# Fitting a minibinder to a VapC toxin

How does a small protein cover a greasy patch bordered by negative charges? That was the problem posed by this site on a type II toxin-antitoxin system VapC family toxin from Gracilimonas, where leucines and aromatic rings lay beside aspartates and glutamates.

Target sequence: MTGDLKVIDASLALKWAVNEEHSEEALSLLDELDVFICPEVFYLEIDAVLTKRVRIRELEAQEAKEIKNNFRALPCKLISHSQIDEIAFDLSTSFNISYFDALYLSTALKFNTVVQTADVRFFNALQNTEYKNHIEKLQGV

Starting binder, 67 residues: MKPVTARDVFSVFILLFHFVFKDGSEEVGRAALALYSDALDRARDDPKLREILKRILRKFVEKYRAQ

Predicted complex (target, then binder):
């Protein structure tokens, strides 16, 4: 079935690269999904985390580069910012979610699918909205 | 003596994907299977990660044979 295309946000994807709580649940999604959908902000957020971890000496620079390269090789349908920026702006000004979170939600709306997230605050912010069925929380979070 | 990490599993996934869909050379295939075998051995005391690794390999074997 090619219809199981889901948006993965940076909070979930980073669990693939660093040993954190719920990494095993996040890794199970690599088996379940054939292709991920990613807005451009996905790569910005990942690189921001990786570079910060090098600066604070939690990660070696060579290791960070290898992780960055693996994310660039991920089978992802990349969604340009211009396709989702206006929808995301309207969502973030209408609901109490950050603009970056709104970019993920906008992507899921555009493709009539869901955001898979490990960010409980993002998940909870949508539960009393018409978008509650467009977001899923990582198992066990 | 190093335990398997989430990053090791992610690297196995990426290299298997590369082998099946990008560069199906014998060299890449041997590298992917070597990485898988090392990760599986280092996960011998972690049944959840072992199962995930095995499912990832099975997924790519099925996709390879379908080509």
């Amino acid at each position: 079935m090619t219809g199981d295309l889901k948006v993965i946000d940076a909070s979930l994807a980073l669990k693939w690269a660093v040993n954190e709580e719920h990494s095993e649940e996040a890794l199970s999604l690599l088996d379940e999904l054939d292709v991920f959908i990613c807005p451009e902000v996905f790569y910005l957020e990942i690189d921001a985390v990786l570079t910060k971890r090098v600066r604070i000496r939690e990660l070696e620079a060579q290791e960070a580069k290898e992780i960055k390269n693996n994310f660039r090789a991920l089978p992802c349908k990349l969604i340009s910012h211009s396709q989702i920026d206006e929808i995301a702006f309207d969502l973030s000004t209408s609901f109490n979610i950050s603009y970056f979170d709104a970019l993920y939600l906008s992507t899921a709306l555009k493709f009539n699918t869901v955001v898979q997230t490990a960010d409980v605050r993002f998940f909870n912010a949508l539960q009393n909205t018409e978008y509650k069925n467009h977001i899923e929380k990582l198992q066990g979070v | 003596m190093k335990p398997v990490t989430a990053r090791d599993v992610f690297s196995v996934f990426i290299l298997l994907f590369h082998f099946v869909f990008k560069d199906g050379s014998e060299e890449v295939g041997r590298a992917a299977l070597a990485l898988y075998s090392d990760a599986l051995d280092r996960a011998r005391d972690d049944p959840k990660l072992r199962e995930i690794l095995k499912r990832i390999l099975r997924k790519f074997v099925e996709k390879y044979r379908a080509q």

Binding was never measured; every structure and outcome here came from computational prediction. Each variant carried replacements in the best binder so far, the incumbent, and only those that produced a new incumbent were kept.

1. With valine in place of Ile14 and alanine in place of Leu49, the target was predicted to be held far more weakly. In the binder's first helix, valine still met target Asn70 and Leu74 but missed Ala73. In its third helix, alanine lost target Glu24. Either shortening could have been responsible.

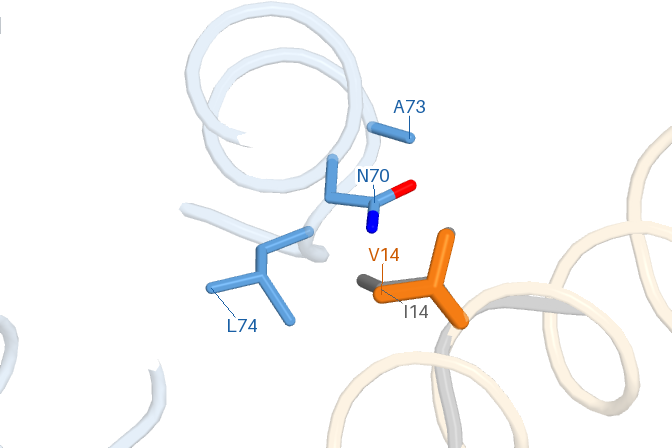
Valine in place of Ile14 near target Asn70, Ala73 and Leu74, with the old side chain gray, the new orange and the target blue. Only one of the repeated predictions is pictured each time, with dashes for its possible hydrogen bonds; the text counts only contacts that most of the models share.

2. Isoleucine in place of Arg7 and threonine in place of Ile52 produced much looser predicted binding than the incumbent. Arg7 had formed a salt bridge with target Glu63, and Ile52 had rested against target Glu24 and Leu27. The variant could not be placed reliably, leaving its contacts unknown.

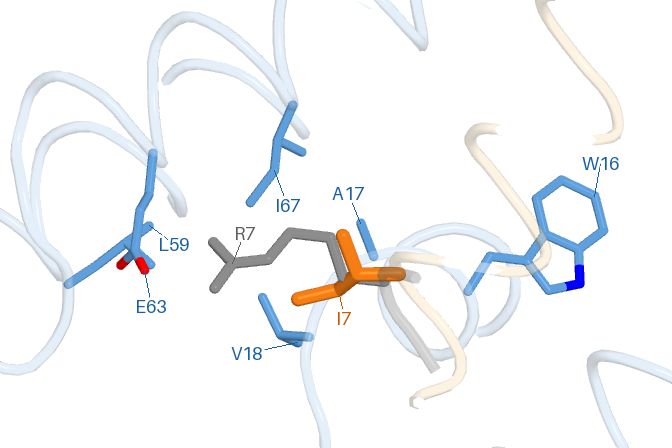
Isoleucine in place of Arg7, near target Trp16, Glu63 and Ile67.

3. With valine in place of Phe10 and glutamine in place of Ile14, modelled binding weakened sharply. Phe10 had nestled against target Trp16, Asn70 and Phe71, with Ile14 one helical turn along. No dependable complex emerged, perhaps because too much nonpolar surface had gone.

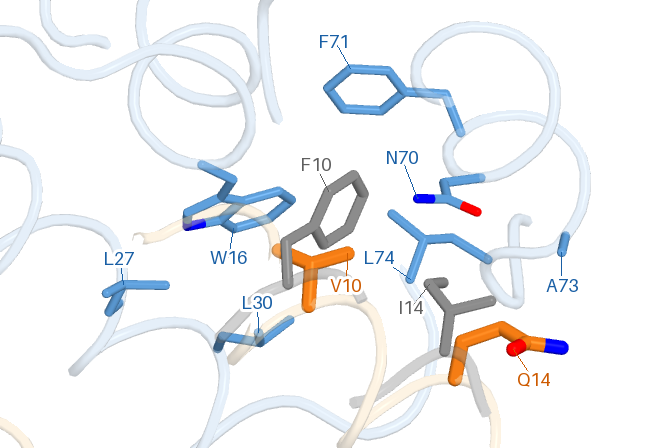
Valine and glutamine in place of Phe10 and Ile14, near target Trp16, Phe71 and Leu74.

4. Lysine in place of Arg7, leucine in place of Phe13 and valine in place of Ile14 made the binder stick far less tightly in the prediction. The original trio had spanned target residues including Ile67, Leu30 and Leu74. The variant's position was too uncertain to single out a cause.

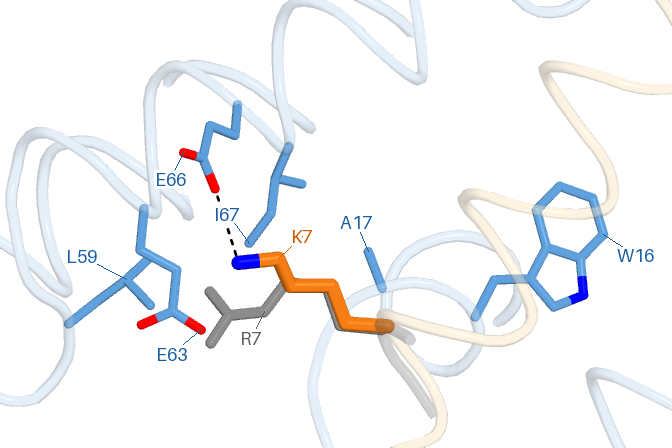
Lysine in place of Arg7, near target Glu63, Glu66 and Ile67.

5. The variant with leucine in place of both Arg7 and Lys63 was predicted to bind about as strongly as the incumbent, which stayed. These positions gave up salt bridges to target Glu63 and Asp34. Packing may have compensated: binder Leu7 lay against target Ala17, Glu66 and Ile67, and binder Leu63 against target Met1.

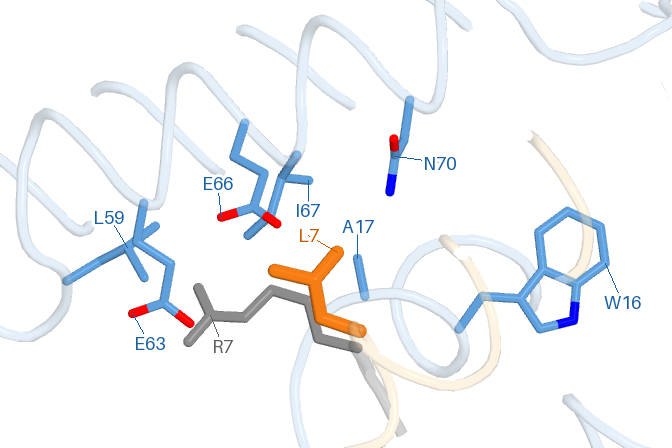
Leucine in place of Arg7, near target Ala17, Glu66 and Ile67.

6. Given valine in place of Phe10, methionine in place of Phe13 and lysine in place of Arg55, the expected hold on the target was far weaker. Two rings that had covered target Trp16, Phe71, Leu30 and Pro75 disappeared together. That was a plausible cause, though no trustworthy arrangement was available to confirm it.

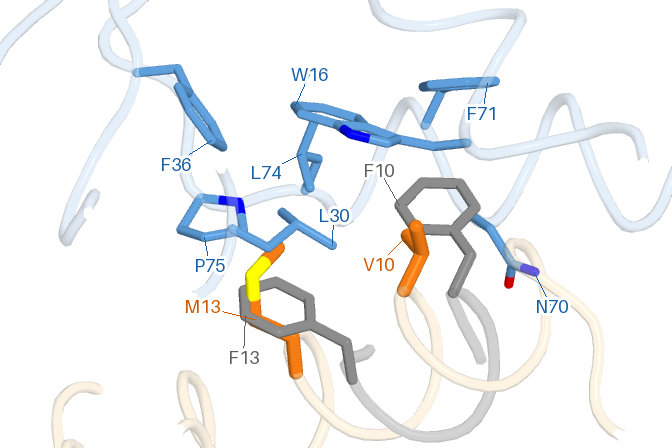
Valine and methionine in place of Phe10 and Phe13, near target Trp16, Leu30 and Pro75.

7. Phenylalanine in place of Arg55 produced looser computed binding than the incumbent. Both side chains touched target Asp31, but the ring offered no positive charge to complement it, which may explain the decline. Binder Ala6 also lost its backbone hydrogen bond to target Asn19.

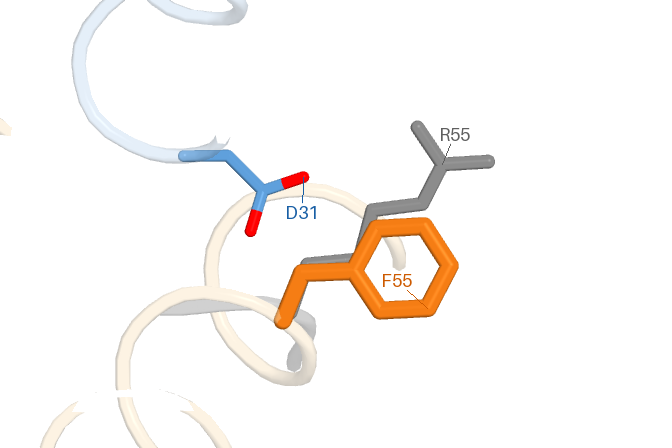
Phenylalanine in place of Arg55, beside target Asp31.

8. With glutamate in place of Arg7 and tyrosine in place of Phe10, predicted binding fell steeply. The new complex was too uncertain to interpret. In the old arrangement, glutamate would have faced the like charge of target Glu63, and tyrosine would have brought a hydroxyl into largely nonpolar surroundings.

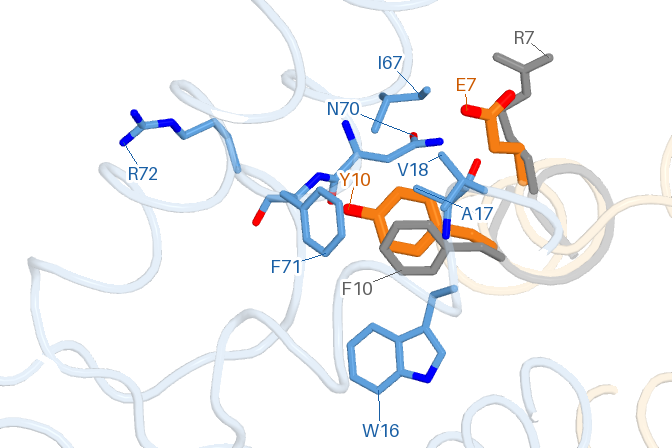
Glutamate and tyrosine in place of Arg7 and Phe10, overlaid on the earlier pose near target Trp16, Ile67 and Phe71.

9. Arginine in place of Lys48 and glutamine in place of Leu49 made the modelled binder stick less tightly. Arginine gained a salt bridge to target Glu24, but glutamine only grazed that residue, and binder Ala6 lost its bond to target Asn19. The losses apparently outweighed the new pairing.

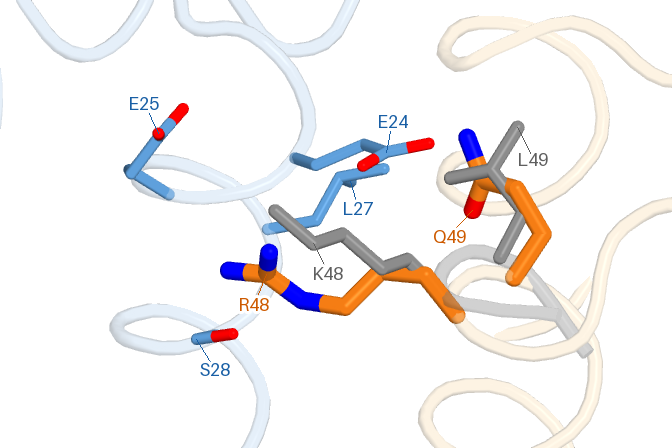
Arginine and glutamine in place of Lys48 and Leu49, near target Glu24 and Leu27.

10. The variant with asparagine in place of Arg7 was predicted to bind more strongly, and became the incumbent. Asparagine gave up the links to target Glu63, Trp16 and Ile67, kept Ala17 and hydrogen-bonded to Asn70. Binder Ala6 and Phe10 gained packing against target Asn19 and Ala17, respectively, suggesting that the compact polar side chain let the helix settle better.

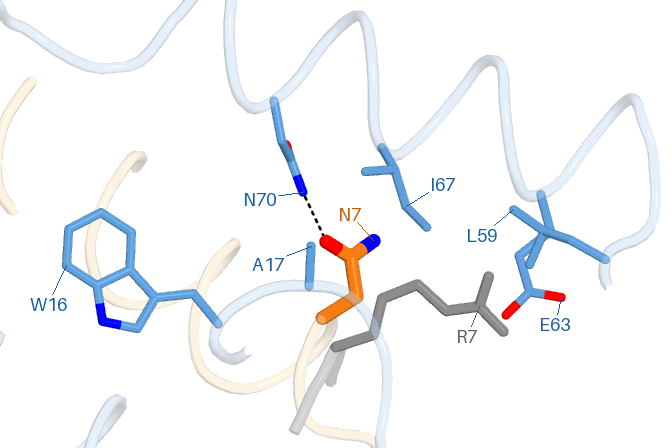
Asparagine in place of Arg7, near target Ala17, Glu63 and Asn70.

11. Once arginine stood in place of His18 and tyrosine in place of Asp46, the target was predicted to be held more tightly, and both were kept. Neither new residue made a lasting contact, and His18's hydrogen bond to target Ala73 vanished. Removing the loop aspartate may have eased repulsion from target Glu24. Binder Phe13 also gained target Leu33, and binder Ile56 gained target Asp31.

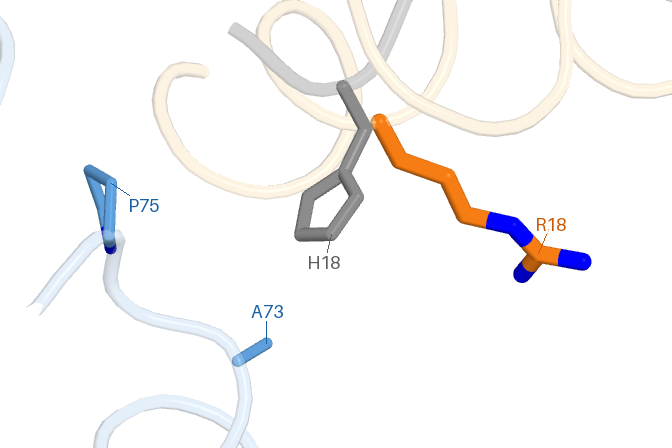
Arginine in place of His18, near target Ala73 and Pro75.

12. Threonine in place of Ala6 and leucine in place of Phe13 produced much looser modelled binding than the new incumbent. Threonine added contact with target Leu27, while leucine kept target Leu30 but lost Leu33. Some third-helix packing also went, so the missing ring was only one suspect.

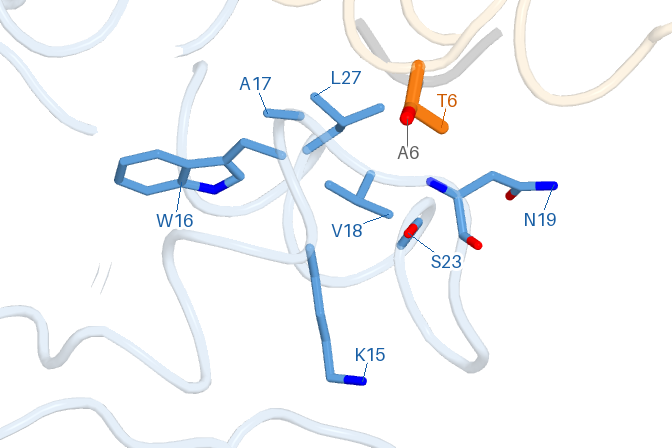
Threonine in place of Ala6, near target Asn19 and Leu27.

13. With valine in place of Ile56 and aspartate in place of Lys59, computed binding weakened. Valine no longer reached target Leu30. Lysine's salt bridge to target Asp34 and hydrogen bond to the target's Leu33 backbone gave way to a probably repulsive encounter with target Asp31.

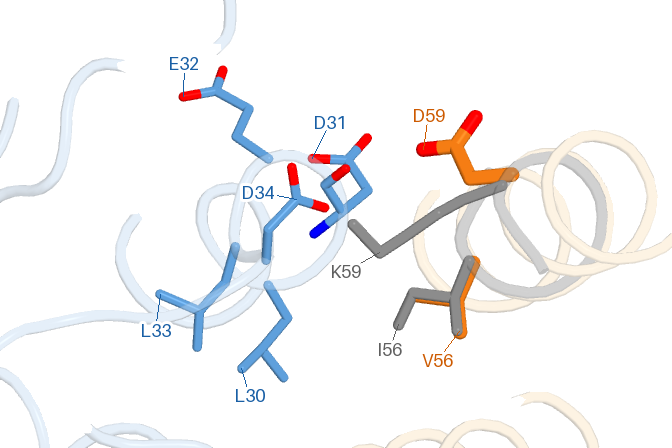
Valine and aspartate in place of Ile56 and Lys59, near target Leu30, Asp31 and Asp34.

14. Histidine in place of Phe17, asparagine in place of Tyr46 and phenylalanine in place of Leu49 left the binder predicted to stick much as before, so the incumbent stayed. Histidine preserved the contact with target Pro75, asparagine brushed Glu24, and phenylalanine added Leu27. Gains and losses elsewhere may have cancelled out.

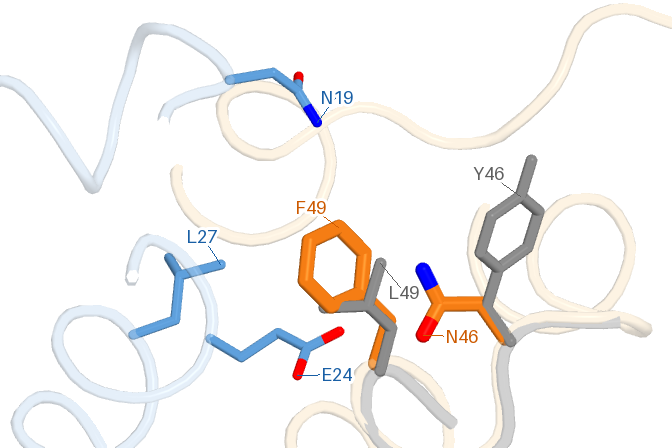
Asparagine and phenylalanine in place of Tyr46 and Leu49, near target Glu24 and Leu27.

15. The variant with leucine in place of Phe13 and glutamate in place of Phe17 was expected to bind far less strongly. Leucine again missed target Leu33. Glutamate still touched target Pro75, but a charged group was probably a poor partner for that nonpolar ring.

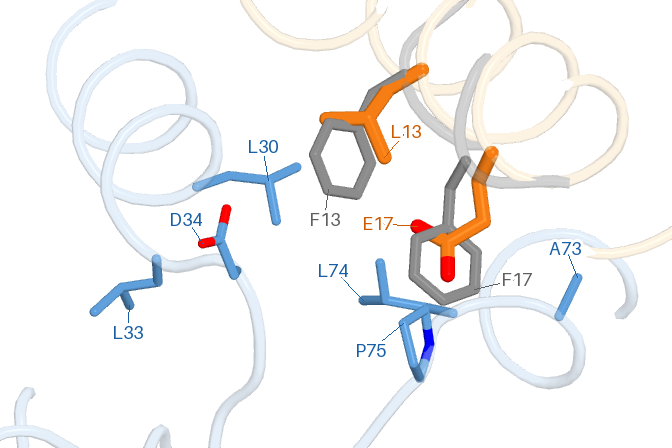
Leucine and glutamate in place of Phe13 and Phe17, near target Leu30, Leu33 and Pro75.

16. Given aspartate in place of Ala6, methionine in place of Phe17 and arginine in place of Lys59, the predicted hold was much weaker. Aspartate hydrogen-bonded to target Ser23 instead of Asn19, methionine stayed on Pro75, and arginine failed to keep the bridge to Asp34. That loss, or added negative charge near an acidic surface, may have hurt.

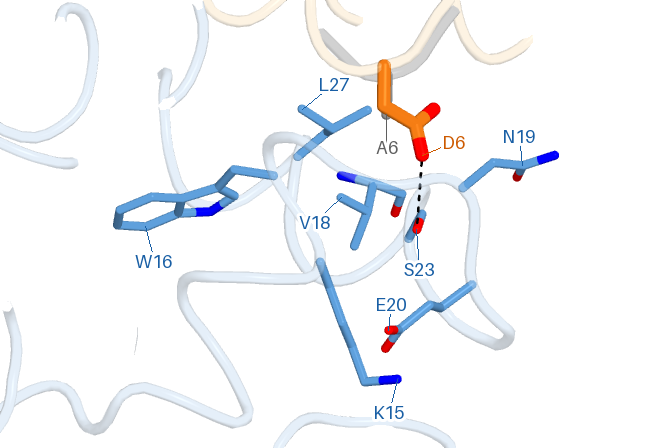
Aspartate in place of Ala6, near target Asn19, Glu20 and Ser23.

17. Aspartate in place of Phe13 and methionine in place of Ile56 produced far looser computed binding. Aspartate set a charge against target Leu30, probably at a cost in lost hydration, and methionine let go of that leucine. Binder Lys59 also lost its bridge to target Asp34.

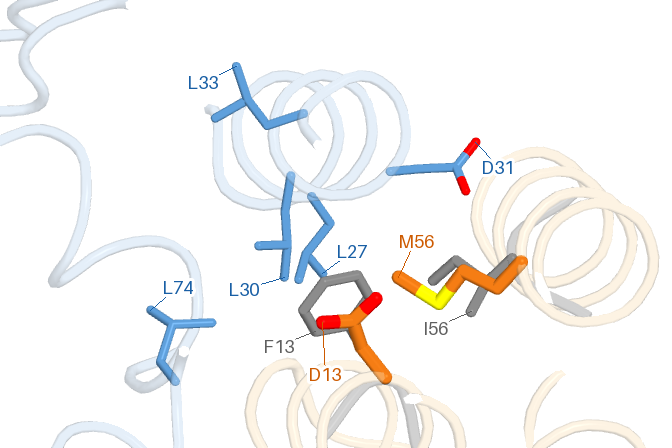
Aspartate and methionine in place of Phe13 and Ile56, near target Leu30, Asp31 and Leu33.

18. With histidine in place of Phe17, lysine in place of Leu49 and leucine in place of Ile56, predicted binding improved, giving a new incumbent. Lysine formed salt bridges with target Glu20 and Glu24, while histidine retained target Pro75 and leucine retained Leu30 and Asp31. The bridges offered an appealing explanation, although no replacement was tested alone.

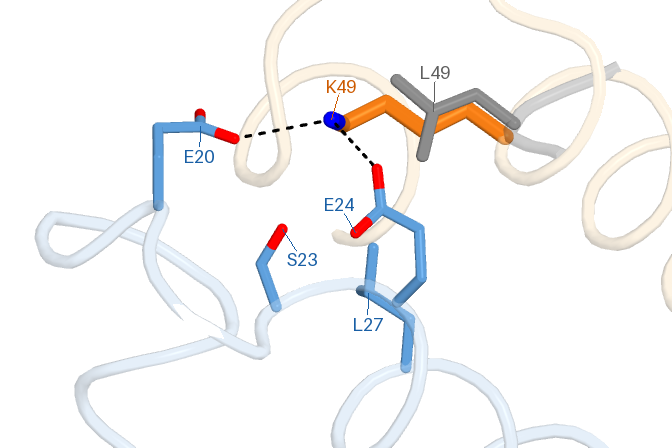
Lysine in place of Leu49, near target Glu20 and Glu24.

That last variant was the best overall, with a confidently modelled interface and far better predicted binding than the start. It carried Asn7, His17, Arg18, Tyr46, Lys49 and Leu56.

Final binder: MKPVTANDVFSVFILLHRFVFKDGSEEVGRAALALYSDALDRARDYPKKREILKRLLRKFVEKYRAQ

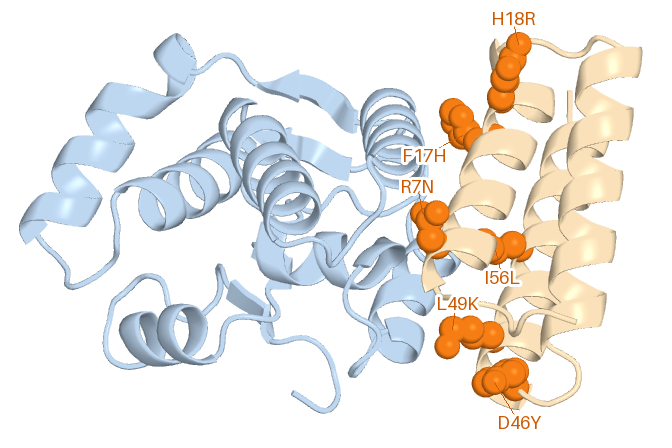
The final complex, with the target pale blue, the binder pale orange and the changed side chains as orange spheres.

For this target, the predictions favored a nonpolar center. Binder Phe10 covered target Trp16 and Phe71, and binder Phe13 met target Leu30 and Pro75, supported by the binder's Val9, Ile14, Ile52 and Leu56. Every variant that altered Phe10, Phe13 or Ile14 fared far worse, though always with other replacements present. At binder position 7, asparagine gave the only gain traceable to a single replacement, while position 17 accommodated either phenylalanine or histidine.

Around that center, the predictions favored positive charge along the third helix: binder Lys48 and Lys49 by target Glu24, binder Arg55 by target Asp31, and binder Lys59 by target Asp34. Individual salt bridges guaranteed nothing, since one variant shed some without penalty and another gained one yet declined. The changes to avoid appeared to be shrinking the central side chains, putting charges on the greasy patch and facing the acidic rim with more acid.